The target is a DUF1878 domain-containing protein from Eubacteriales, and the binder is a 64-residue miniprotein. Every verdict here on stronger or weaker binding comes from scoring predicted structures, and the structures are computed too; nothing has been measured at the bench.

Target sequence: MSFKELTKYRMQLLKVLSEKEFSLDFHIFAMEAVQDAQYISEEDAENVAKLIVDCANAGDGEDEIIEKARFKVDYEKYVFGVKKALYGLGVEDGRVENLMSLYKEDLMNAFNHGWSAECVAENMNDDY

Starting design: SPMKELEIKELEEDIAGLRAIIEEIREAGDASDPTLEYLFELFHQIGANKRRIFELEEEMRREQ

Co-folded model of the target and the binder:
Amino acid sequence: MSFKELTKYRMQLLKVLSEKEFSLDFHIFAMEAVQDAQYISEEDAENVAKLIVDCANAGDGEDEIIEKARFKVDYEKYVFGVKKALYGLGVEDGRVENLMSLYKEDLMNAFNHGWSAECVAENMNDDY
Amino acid sequence: SPMKELEIKELEEDIAGLRAIIEEIREAGDASDPTLEYLFELFHQIGANKRRIFELEEEMRREQ
């Protein structure tokens, strides 16, 4: 897959933010948020970029977009942390994917209630 | 793996250099289109370097 295909929304982000006259600090925030997700995967980076572009096109202000983007990145990191914790418990790849699918709604609730990724992984492995 | 540890160190040093350039741009307040394009490239490279570090760390973990 070409760089352009892998960065479709990241390229759109650069254009939209310039056209909307967002502050330099916001440009740096947006690029850093995408970069934080890129460490997890290129797909996650694209999803963060898409969120920011969609919010900007909907007319959201800088502060509202920052809040939404930070939440999305934090949640993506949390989900990745749960997967890593499952691997640390010795759970095989196929079972990890199955558990993550089964626990999908519970992950958001656990995140919002401040459960550590390690505690969530232990509960998932024990419950299913 | 001393070679993988050295590569990680070099990647971390590169990230630090890229972040210093970003900070200089922030302090200068230059929001011109060419500078924003350059910022985009800097952050993309940081992300790529962080991903490579993660991959090296995982390779080292599997070697144990």
């Amino acid at each position: 897959m070409s760089f352009k295909e892998l960065t479709k929304y990241r390229m759109q982000l650069l254009k939209v933010l310039s056209e909307k006259e967002f502050s330099l600090d916001f440009h740096i925030f947006a690029m850093e948020a995408v970069q934080d997700a890129q460490y997890i995967s290129e797909e996650d980076a694209e999803n963060v970029a898409k969120l920011i572009v969609d919010c900007a096109n909907a007319g959201d202000g800088e502060d509202e977009i920052i809040e939404k983007a930070r939440f999305k990145v934090d949640y993506e990191k949390y989900v990745f942390g749960v997967k890593k914790a499952l691997y640390g418990l010795g759970v095989e790849d196929g079972r990890v994917e199955n558990l993550m699918s089964l626990y999908k709604e519970d992950l958001m609730n656990a995140f919002n209630h401040g459960w550590s990724a390690e505690c969530v992984a232990e509960n998932m492995n024990d419950d299913y | 793996s001393p070679m993988k540890e050295l590569e990680i160190k070099e990647l971390e040093e590169d990230i630090a250099g890229l972040r210093a350039i970003i900070e200089e741009i922030r302090e200068a307040g230059d929001a011109s289109d060419p500078t924003l394009e350059y910022l985009f490239e800097l952050f993309h490279q940081i992300g790529a370097n962080k991903r490579r570090i993660f991959e090296l760390e995982e390779e080292m973990r599997r070697e144990q």

The starting design sits on the target mostly through its second helix. In the model, binder Phe40 packs on target Arg10, Met11, Leu14 and Met31, with Phe43 beside it on Ile28, Met31, Glu32 and Gln35. Further along, Arg51 and Phe54 reach Tyr39. Helix 1 adds Arg19, in a salt bridge with target Glu32, and Arg26, which pairs with Asp25 and packs on Ile28. Each mutant below is compared with the working design, meaning the best one so far.

### Mutant 1: positions 26, 48 and 51

The mutant carries p.Arg26Leu/p.Ala48Pro/p.Arg51Tyr. Arg26 holds target Asp25 and Ile28. Ala48 sits near Gln38 with little contact, and Arg51's side chain hydrogen-bonds to the backbone of Tyr39 and Ile40. If the binder is given these three mutations, it will likely bind the target much worse. The model settles on no reliable pose, so there are no new contacts to read. Losing two positive charges may contribute, and proline within a helix is a risk of its own. The working design is unchanged.

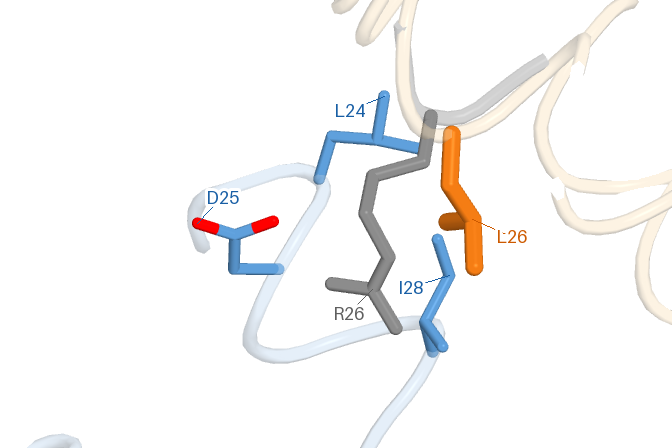
Binder Arg26 (gray) replaced by Leu (orange), laid onto the earlier pose near target Leu24, Asp25 and Ile28 (blue). In every panel, a dashed line is a polar contact in that particular model; the text counts only contacts that most of the models share.

### Mutant 2: positions 43 and 54

Here the pair is p.Phe43Val/p.Phe54Tyr. Phe43 packs on target Ile28, Met31, Glu32 and Gln35; Phe54 packs on Tyr39 and Phe80. Together the mutations are a large predicted loss for binding. Val43 no longer reaches Ile28, while Tyr54 keeps both its neighbors. Elsewhere, Asp33 loses its hydrogen bond to target Ser18, and Glu37 its packing on Leu14. Valine's smaller side chain probably fills the site less well. Neither mutation is kept.

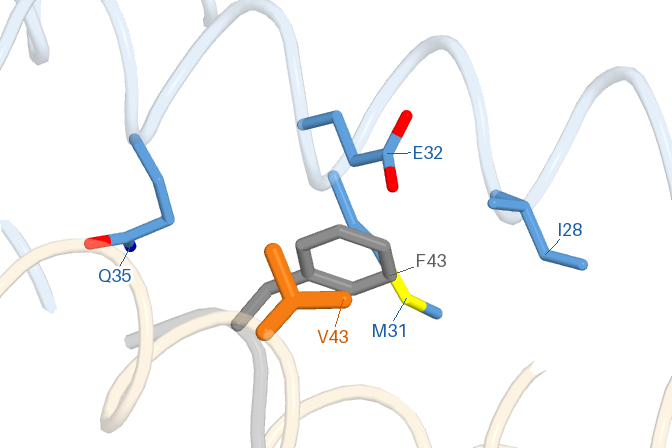
Binder p.Phe43Val beside target Ile28, Met31, Glu32 and Gln35.

### Mutant 3: positions 36, 50 and 51

This mutant combines p.Leu36Ser/p.Lys50Glu/p.Arg51Ala. Leu36 packs on target His27, Lys50 hydrogen-bonds to Gln35, and Arg51 holds the backbone at Tyr39 and Ile40. For binding to the target, the trio is predicted to be very harmful. No dependable pose emerges, so the contacts can't apportion the blame. One plausible factor is that serine and alanine are too small to replace what Leu36 and Arg51 do. The working design stays as it was.

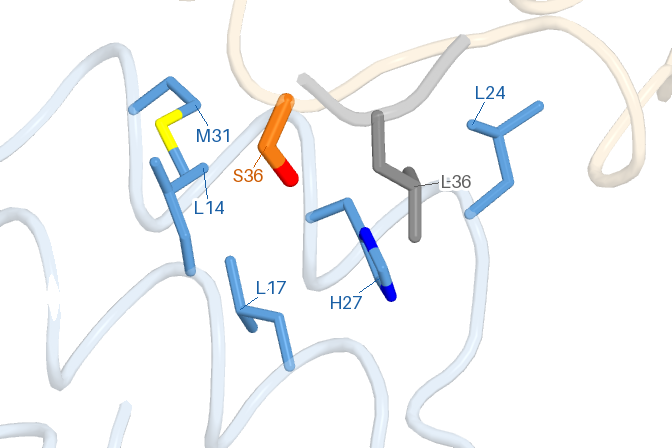
Binder p.Leu36Ser near target Leu14, Leu17, Leu24, His27 and Met31.

### Mutant 4: positions 26, 39 and 50

The mutations are p.Arg26Leu/p.Leu39Met/p.Lys50Tyr. Arg26 is the helix 1 residue on target Asp25 and Ile28, Leu39 packs on Met31, and Lys50 touches Gln35. The combination is likely a major setback. Again the model gives no pose worth interpreting. Leucine at 26 cannot pair with Asp25, which may matter, but the other two changes are not separated from it. All three are dropped.

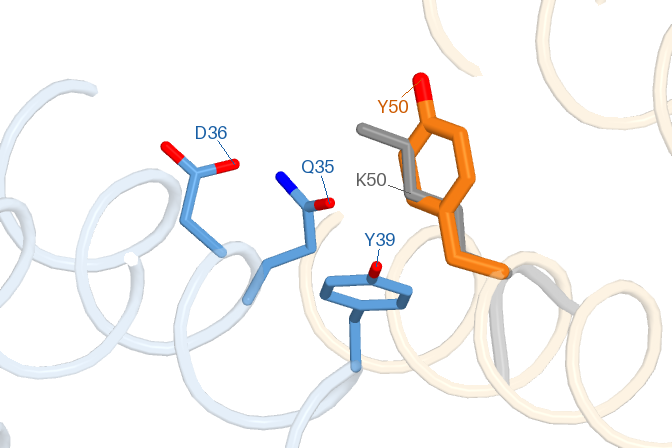
Binder p.Lys50Tyr, laid onto the earlier pose near target Gln35, Asp36 and Tyr39.

### Mutant 5: positions 40 and 44

Next comes p.Phe40Trp/p.His44Tyr, in the middle of helix 2. Phe40 packs on target Arg10, Met11, Leu14 and Met31, while His44 makes only slight contact with Arg10 and Gln38. With both mutations, the binder is predicted to hold the target more firmly. Trp40 keeps its old neighbors and adds Leu13 and Val34. Tyr44 now packs on Phe3, Thr7, Arg10 and Gln38, and its backbone hydrogen-bonds to Gln38. Larger aromatic side chains probably cover more of this greasy surface. Both are carried forward.

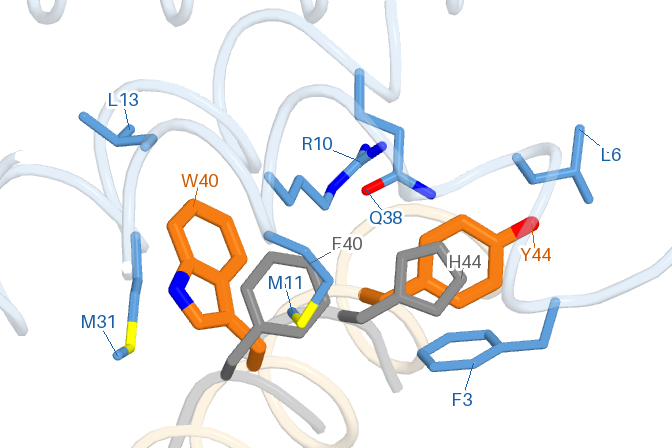
Binder p.Phe40Trp and p.His44Tyr among target Phe3, Leu6, Arg10, Met11, Leu13, Met31 and Gln38.

### Mutant 6: positions 26 and 54

This mutant has p.Arg26Lys/p.Phe54Arg. In the working design Arg26 packs on target Ile28, and Phe54 on Phe80 and Lys84. If the binder is given this pair, it will likely bind the target better. Lys26 still packs on Ile28. Arg54 packs on Tyr39 and Phe80, and its side chain hydrogen-bonds to the backbone of Tyr39 and Ile40. Arginine's polar, charged end likely suits this exposed stretch of backbone, though the two mutations are not tested apart. Both join the working design.

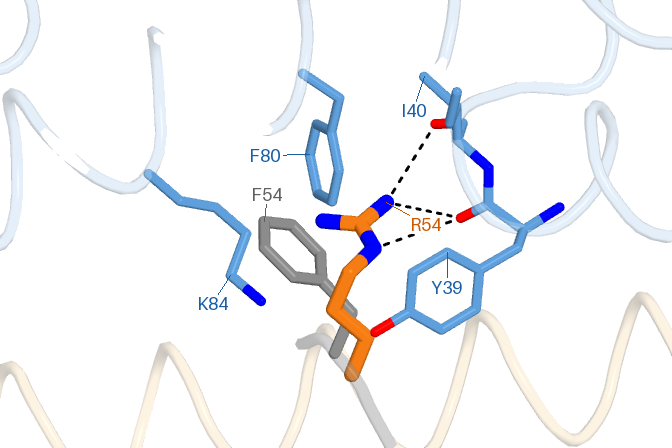
Binder p.Phe54Arg near target Tyr39, Ile40, Phe80 and Lys84.

### Mutant 7: positions 19, 41 and 57

The set is p.Arg19Lys/p.Glu41Phe/p.Glu57Arg. By now Arg19 and Glu57 have no steady contact with the target, and Glu41 packs on Phe3. The three together are a predicted gain for binding. Phe41 stays on Phe3, Lys19 and Arg57 remain free of the target, and Tyr44 gives up its packing on Gln38. An aromatic ring is probably a better partner for Phe3 than a charged side chain, but the contact list alone doesn't settle the matter. All three are carried forward.

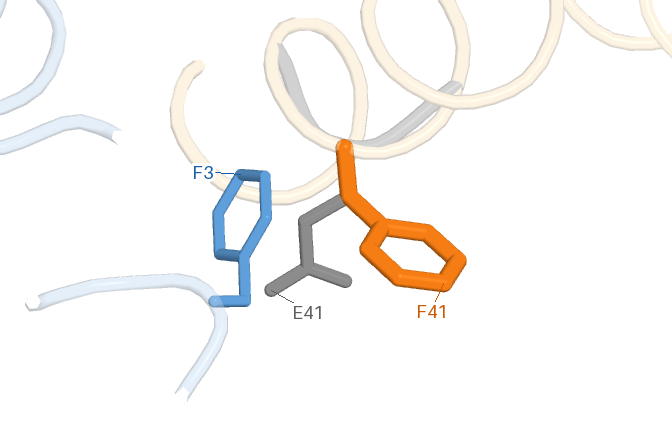
Binder p.Glu41Phe beside target Phe3.

### Mutant 8: positions 40 and 44

Now p.Trp40Met/p.Tyr44Arg returns to the middle of helix 2. Trp40 packs on target Arg10, Met11, Leu13, Leu14, Ala30, Met31 and Val34; Tyr44 packs on Phe3 and Thr7. For binding to the target, this double change is predicted to be very harmful. The pose is not reliable enough to show new contacts. Both aromatic rings are gone, and arginine brings a positive charge close to target Arg10, a likely mismatch. Trp40 and Tyr44 stay.

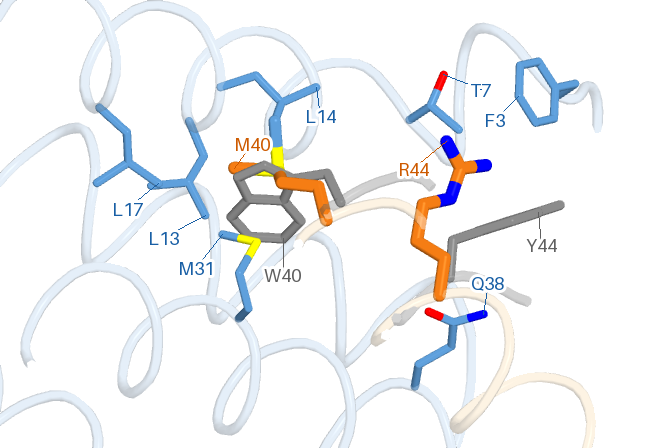
Binder p.Trp40Met and p.Tyr44Arg near target Phe3, Thr7, Leu13, Leu14, Leu17, Met31 and Gln38.

### Mutant 9: positions 39 and 46

The mutations are p.Leu39Tyr/p.Ile46Leu. Leu39 packs on target Met31 and Ile46 on Gln35. The pair is likely a large setback. Both new residues keep those contacts, and Lys26 even gains a salt bridge with Glu32. The losses are elsewhere: Asp33 to Ser18, Glu37 to Lys4, and Phe43 to Ile28. Tyrosine's extra bulk may disturb the surrounding fit. The working design is unchanged.

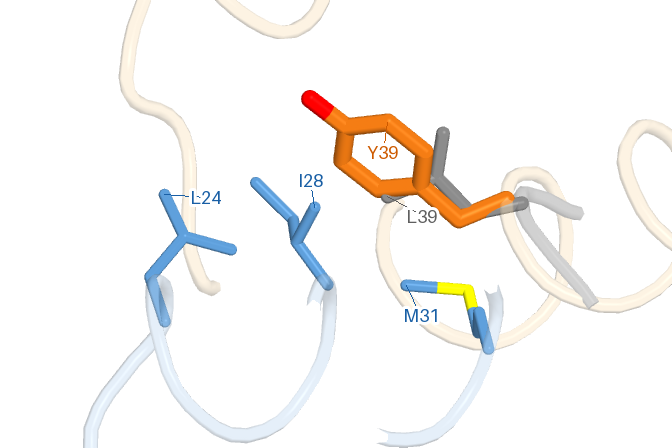
Binder p.Leu39Tyr near target Leu24, Ile28 and Met31.

### Mutant 10: positions 26 and 58

This one carries p.Lys26Tyr/p.Glu58Met. Lys26 packs on target Ile28; Glu58 has no steady contact. With these mutations, the binder is predicted to hold the target far less firmly. It also takes a different pose, in which Tyr26 packs on and hydrogen-bonds to His27, while Met58 still touches nothing steadily. A bulky ring in place of a flexible lysine may not fit the original arrangement. Neither is kept.

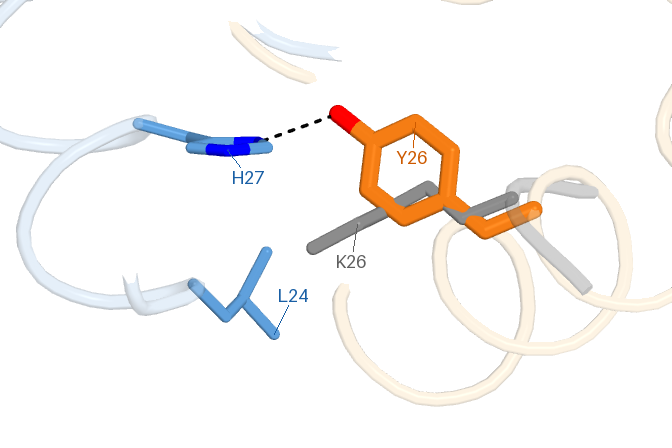
Binder p.Lys26Tyr near target Leu24 and His27, with the old binder laid onto the new pose.

### Mutant 11: positions 37, 40 and 47

The trio is p.Glu37Leu/p.Trp40Leu/p.Gly47Ile. Glu37 forms a salt bridge with target Lys4 and packs on Leu14, Trp40 fills its broad pocket, and Gly47 lies near Gln35 and Gln38. If the binder is given all three, it will likely bind the target much worse. No trustworthy pose results. Leucine cannot pair with Lys4 and is smaller than tryptophan, so both swaps are suspects. All three are dropped.

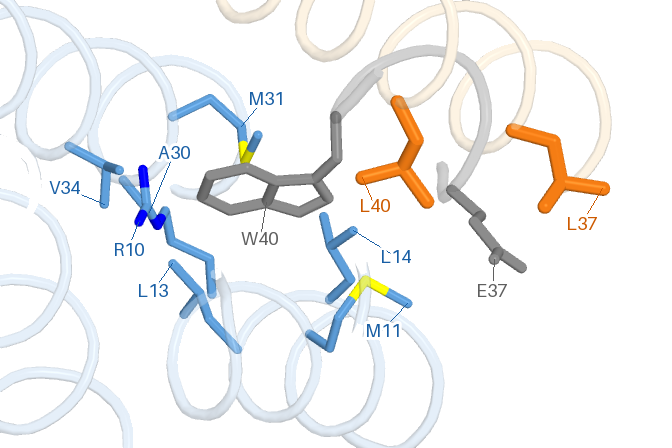
Binder p.Trp40Leu and p.Glu37Leu near target Arg10, Met11, Leu13, Leu14, Ala30, Met31 and Val34.

### Mutant 12: positions 40, 43 and 44

Three neighboring aromatics change in p.Trp40Phe/p.Phe43Met/p.Tyr44Ile. Trp40 covers target residues from Arg10 to Val34, Phe43 packs on Ile28, Met31 and Glu32, and Tyr44 on Phe3 and Thr7. The combination is a large predicted loss for binding. The model offers no clear pose. Less aromatic surface is a reasonable explanation, without showing which change costs most. The working design keeps all three aromatics.

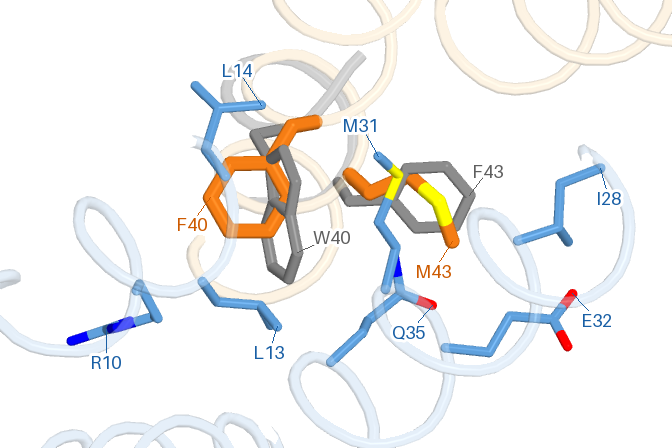
Binder p.Trp40Phe and p.Phe43Met near target Arg10, Leu13, Leu14, Ile28, Met31, Glu32 and Gln35.

### Mutant 13: positions 26 and 48

Here p.Lys26Glu/p.Ala48Glu adds two acidic residues. Lys26 packs on target Ile28, and Ala48 barely meets Gln38. For binding to the target, the pair is predicted to be very harmful. The pose changes, with Glu26 hydrogen-bonding to His27 and Glu48 to Tyr39. Those new bonds evidently don't compensate in the prediction. A negative charge at 26, close to target Asp25, is probably unwelcome. Lys26 and Ala48 remain.

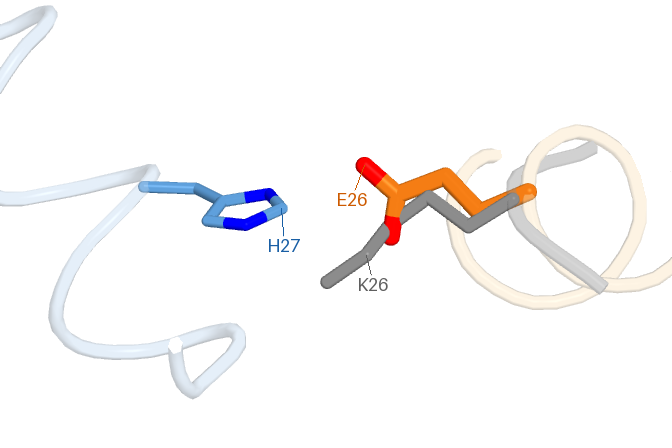
Binder p.Lys26Glu near target His27, with the old binder laid onto the new pose.

### Mutant 14: positions 37, 43 and 44

The mutations are p.Glu37Leu/p.Phe43His/p.Tyr44His. Glu37 pairs with target Lys4, Phe43 packs on Ile28, Met31 and Glu32, and Tyr44 on Phe3 and Thr7. Together they are likely a setback, though not among the most severe. Leu37 keeps Leu14 but not Lys4. His43 keeps only Met31 among its packing partners, and His44 trades Phe3 and Thr7 for a hydrogen bond to Gln38. Histidine is smaller and more polar, which probably suits this surface less. None is kept.

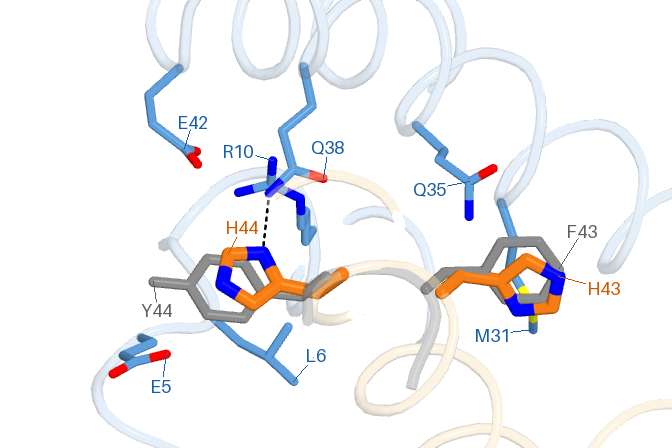
Binder p.Phe43His and p.Tyr44His near target Glu5, Leu6, Arg10, Met31, Gln35, Gln38 and Glu42.

### Mutant 15: positions 37 and 43

This mutant pairs p.Glu37Leu/p.Phe43Leu. The old residues are the partner of target Lys4 and the ring on Ile28, Met31 and Glu32. With both mutations, the binder is predicted to hold the target far less firmly. The pose is too uncertain to interpret. Losing the charge at 37 is one likely cost, and losing the ring at 43 another. Glu37 and Phe43 stay.

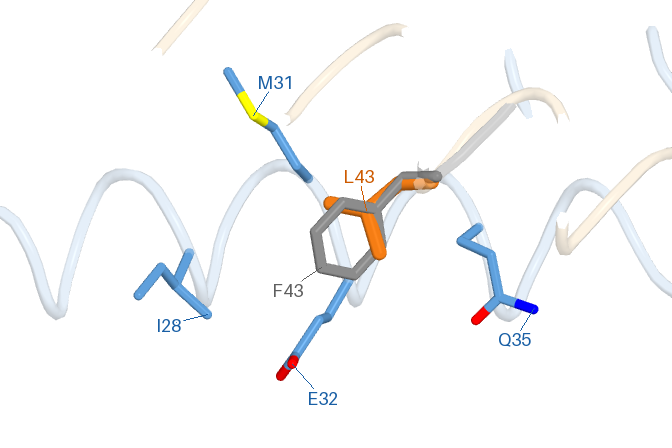
Binder p.Phe43Leu near target Ile28, Met31, Glu32 and Gln35.

### Mutant 16: positions 31, 41 and 54

The set is p.Ala31Ser/p.Phe41Tyr/p.Arg54Ala. Ala31, in the loop between the helices, packs on target Leu24; Phe41 packs on Phe3; Arg54 holds the backbone at Tyr39 and Ile40. If the binder is given these mutations, it will likely bind the target worse. Ser31 and Tyr41 keep their contacts. Ala54 keeps only Tyr39, losing Phe80 and the hydrogen bonds, as expected for so short a side chain. The working design is unchanged.

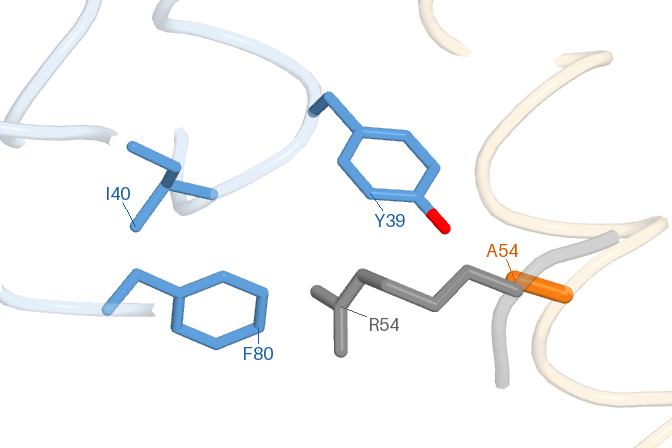
Binder p.Arg54Ala near target Tyr39, Ile40 and Phe80.

### Mutant 17: positions 31 and 40

Next is p.Ala31Ile/p.Trp40Phe. Ala31 packs on target Leu24, and Trp40 on seven residues between Arg10 and Val34. The pair is a large predicted loss for binding. In a different pose, Ile31 packs on Glu19, while Phe40 meets Phe3, Leu6, Leu14 and Met31. Phenylalanine is smaller than tryptophan and probably covers less, but the bulkier residue at 31 may share the blame. Both are dropped.

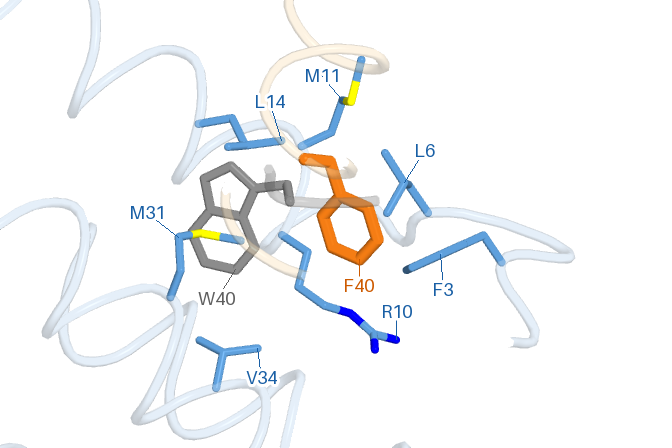
Binder p.Trp40Phe near target Phe3, Leu6, Arg10, Met11, Leu14, Met31 and Val34.

### Mutant 18: positions 37, 44 and 51

The mutations are p.Glu37Asp/p.Tyr44Phe/p.Arg51His. Glu37 pairs with target Lys4, Tyr44 packs on Phe3 and Thr7, and Arg51 forms a salt bridge with Glu42 and hydrogen-bonds to the backbone of Gln38. For binding to the target, the trio is predicted to be very harmful. The pose shifts: Asp37 loses steady contact, Phe44 moves to Arg10 and Met11, and His51 meets Phe3 and Glu42. Aspartate keeps the charge but is shorter, which may put Lys4 out of reach. None is carried forward.

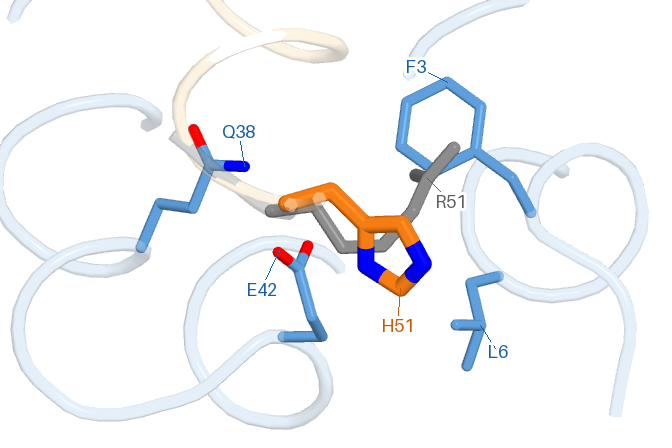
Binder p.Arg51His near target Phe3, Leu6, Gln38 and Glu42, with the old binder laid onto the new pose.

### The best design

The overall best is the working design from mutant 7, predicted to bind far better than the start. It carries p.Arg19Lys/p.Arg26Lys/p.Phe40Trp/p.Glu41Phe/p.His44Tyr/p.Phe54Arg/p.Glu57Arg.

Final design: SPMKELEIKELEEDIAGLKAIIEEIKEAGDASDPTLEYLWFLFYQIGANKRRIRELREEMRREQ

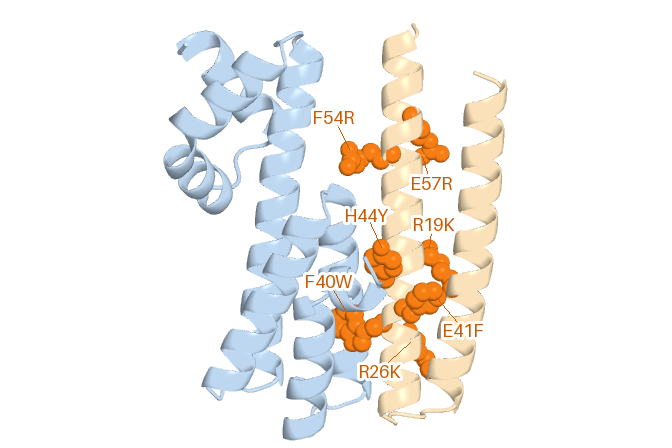
The whole final complex, target pale blue and binder pale orange, with the side chains that differ from the start as orange spheres.

### What this target wants from a binder

The predictions favor an aromatic stripe along helix 2. Position 40 does best with tryptophan over target Arg10, Leu14, Met31 and Val34; position 43 wants phenylalanine, and position 44 tyrosine. Every smaller or more polar replacement tried there scores worse, though always alongside other mutations. Phenylalanine at 41 suits target Phe3.

Around the stripe, charge and length matter. Glutamate at 37 faces Lys4, and neither leucine nor aspartate replaces it well. Arginines at 51 and 54 serve the target backbone from Gln38 to Ile40, with Arg51 also pairing with Glu42. At 26, a basic residue is favored over leucine, tyrosine or glutamate. Leucines at 36 and 39 and a small alanine at 31 are also best left alone on present evidence.

What to avoid, then, is trimming the aromatics, reversing the charge at 26, or shortening the arginines. Because the mutations came in groups, these are well-supported leanings of the model rather than proven rules for single residues.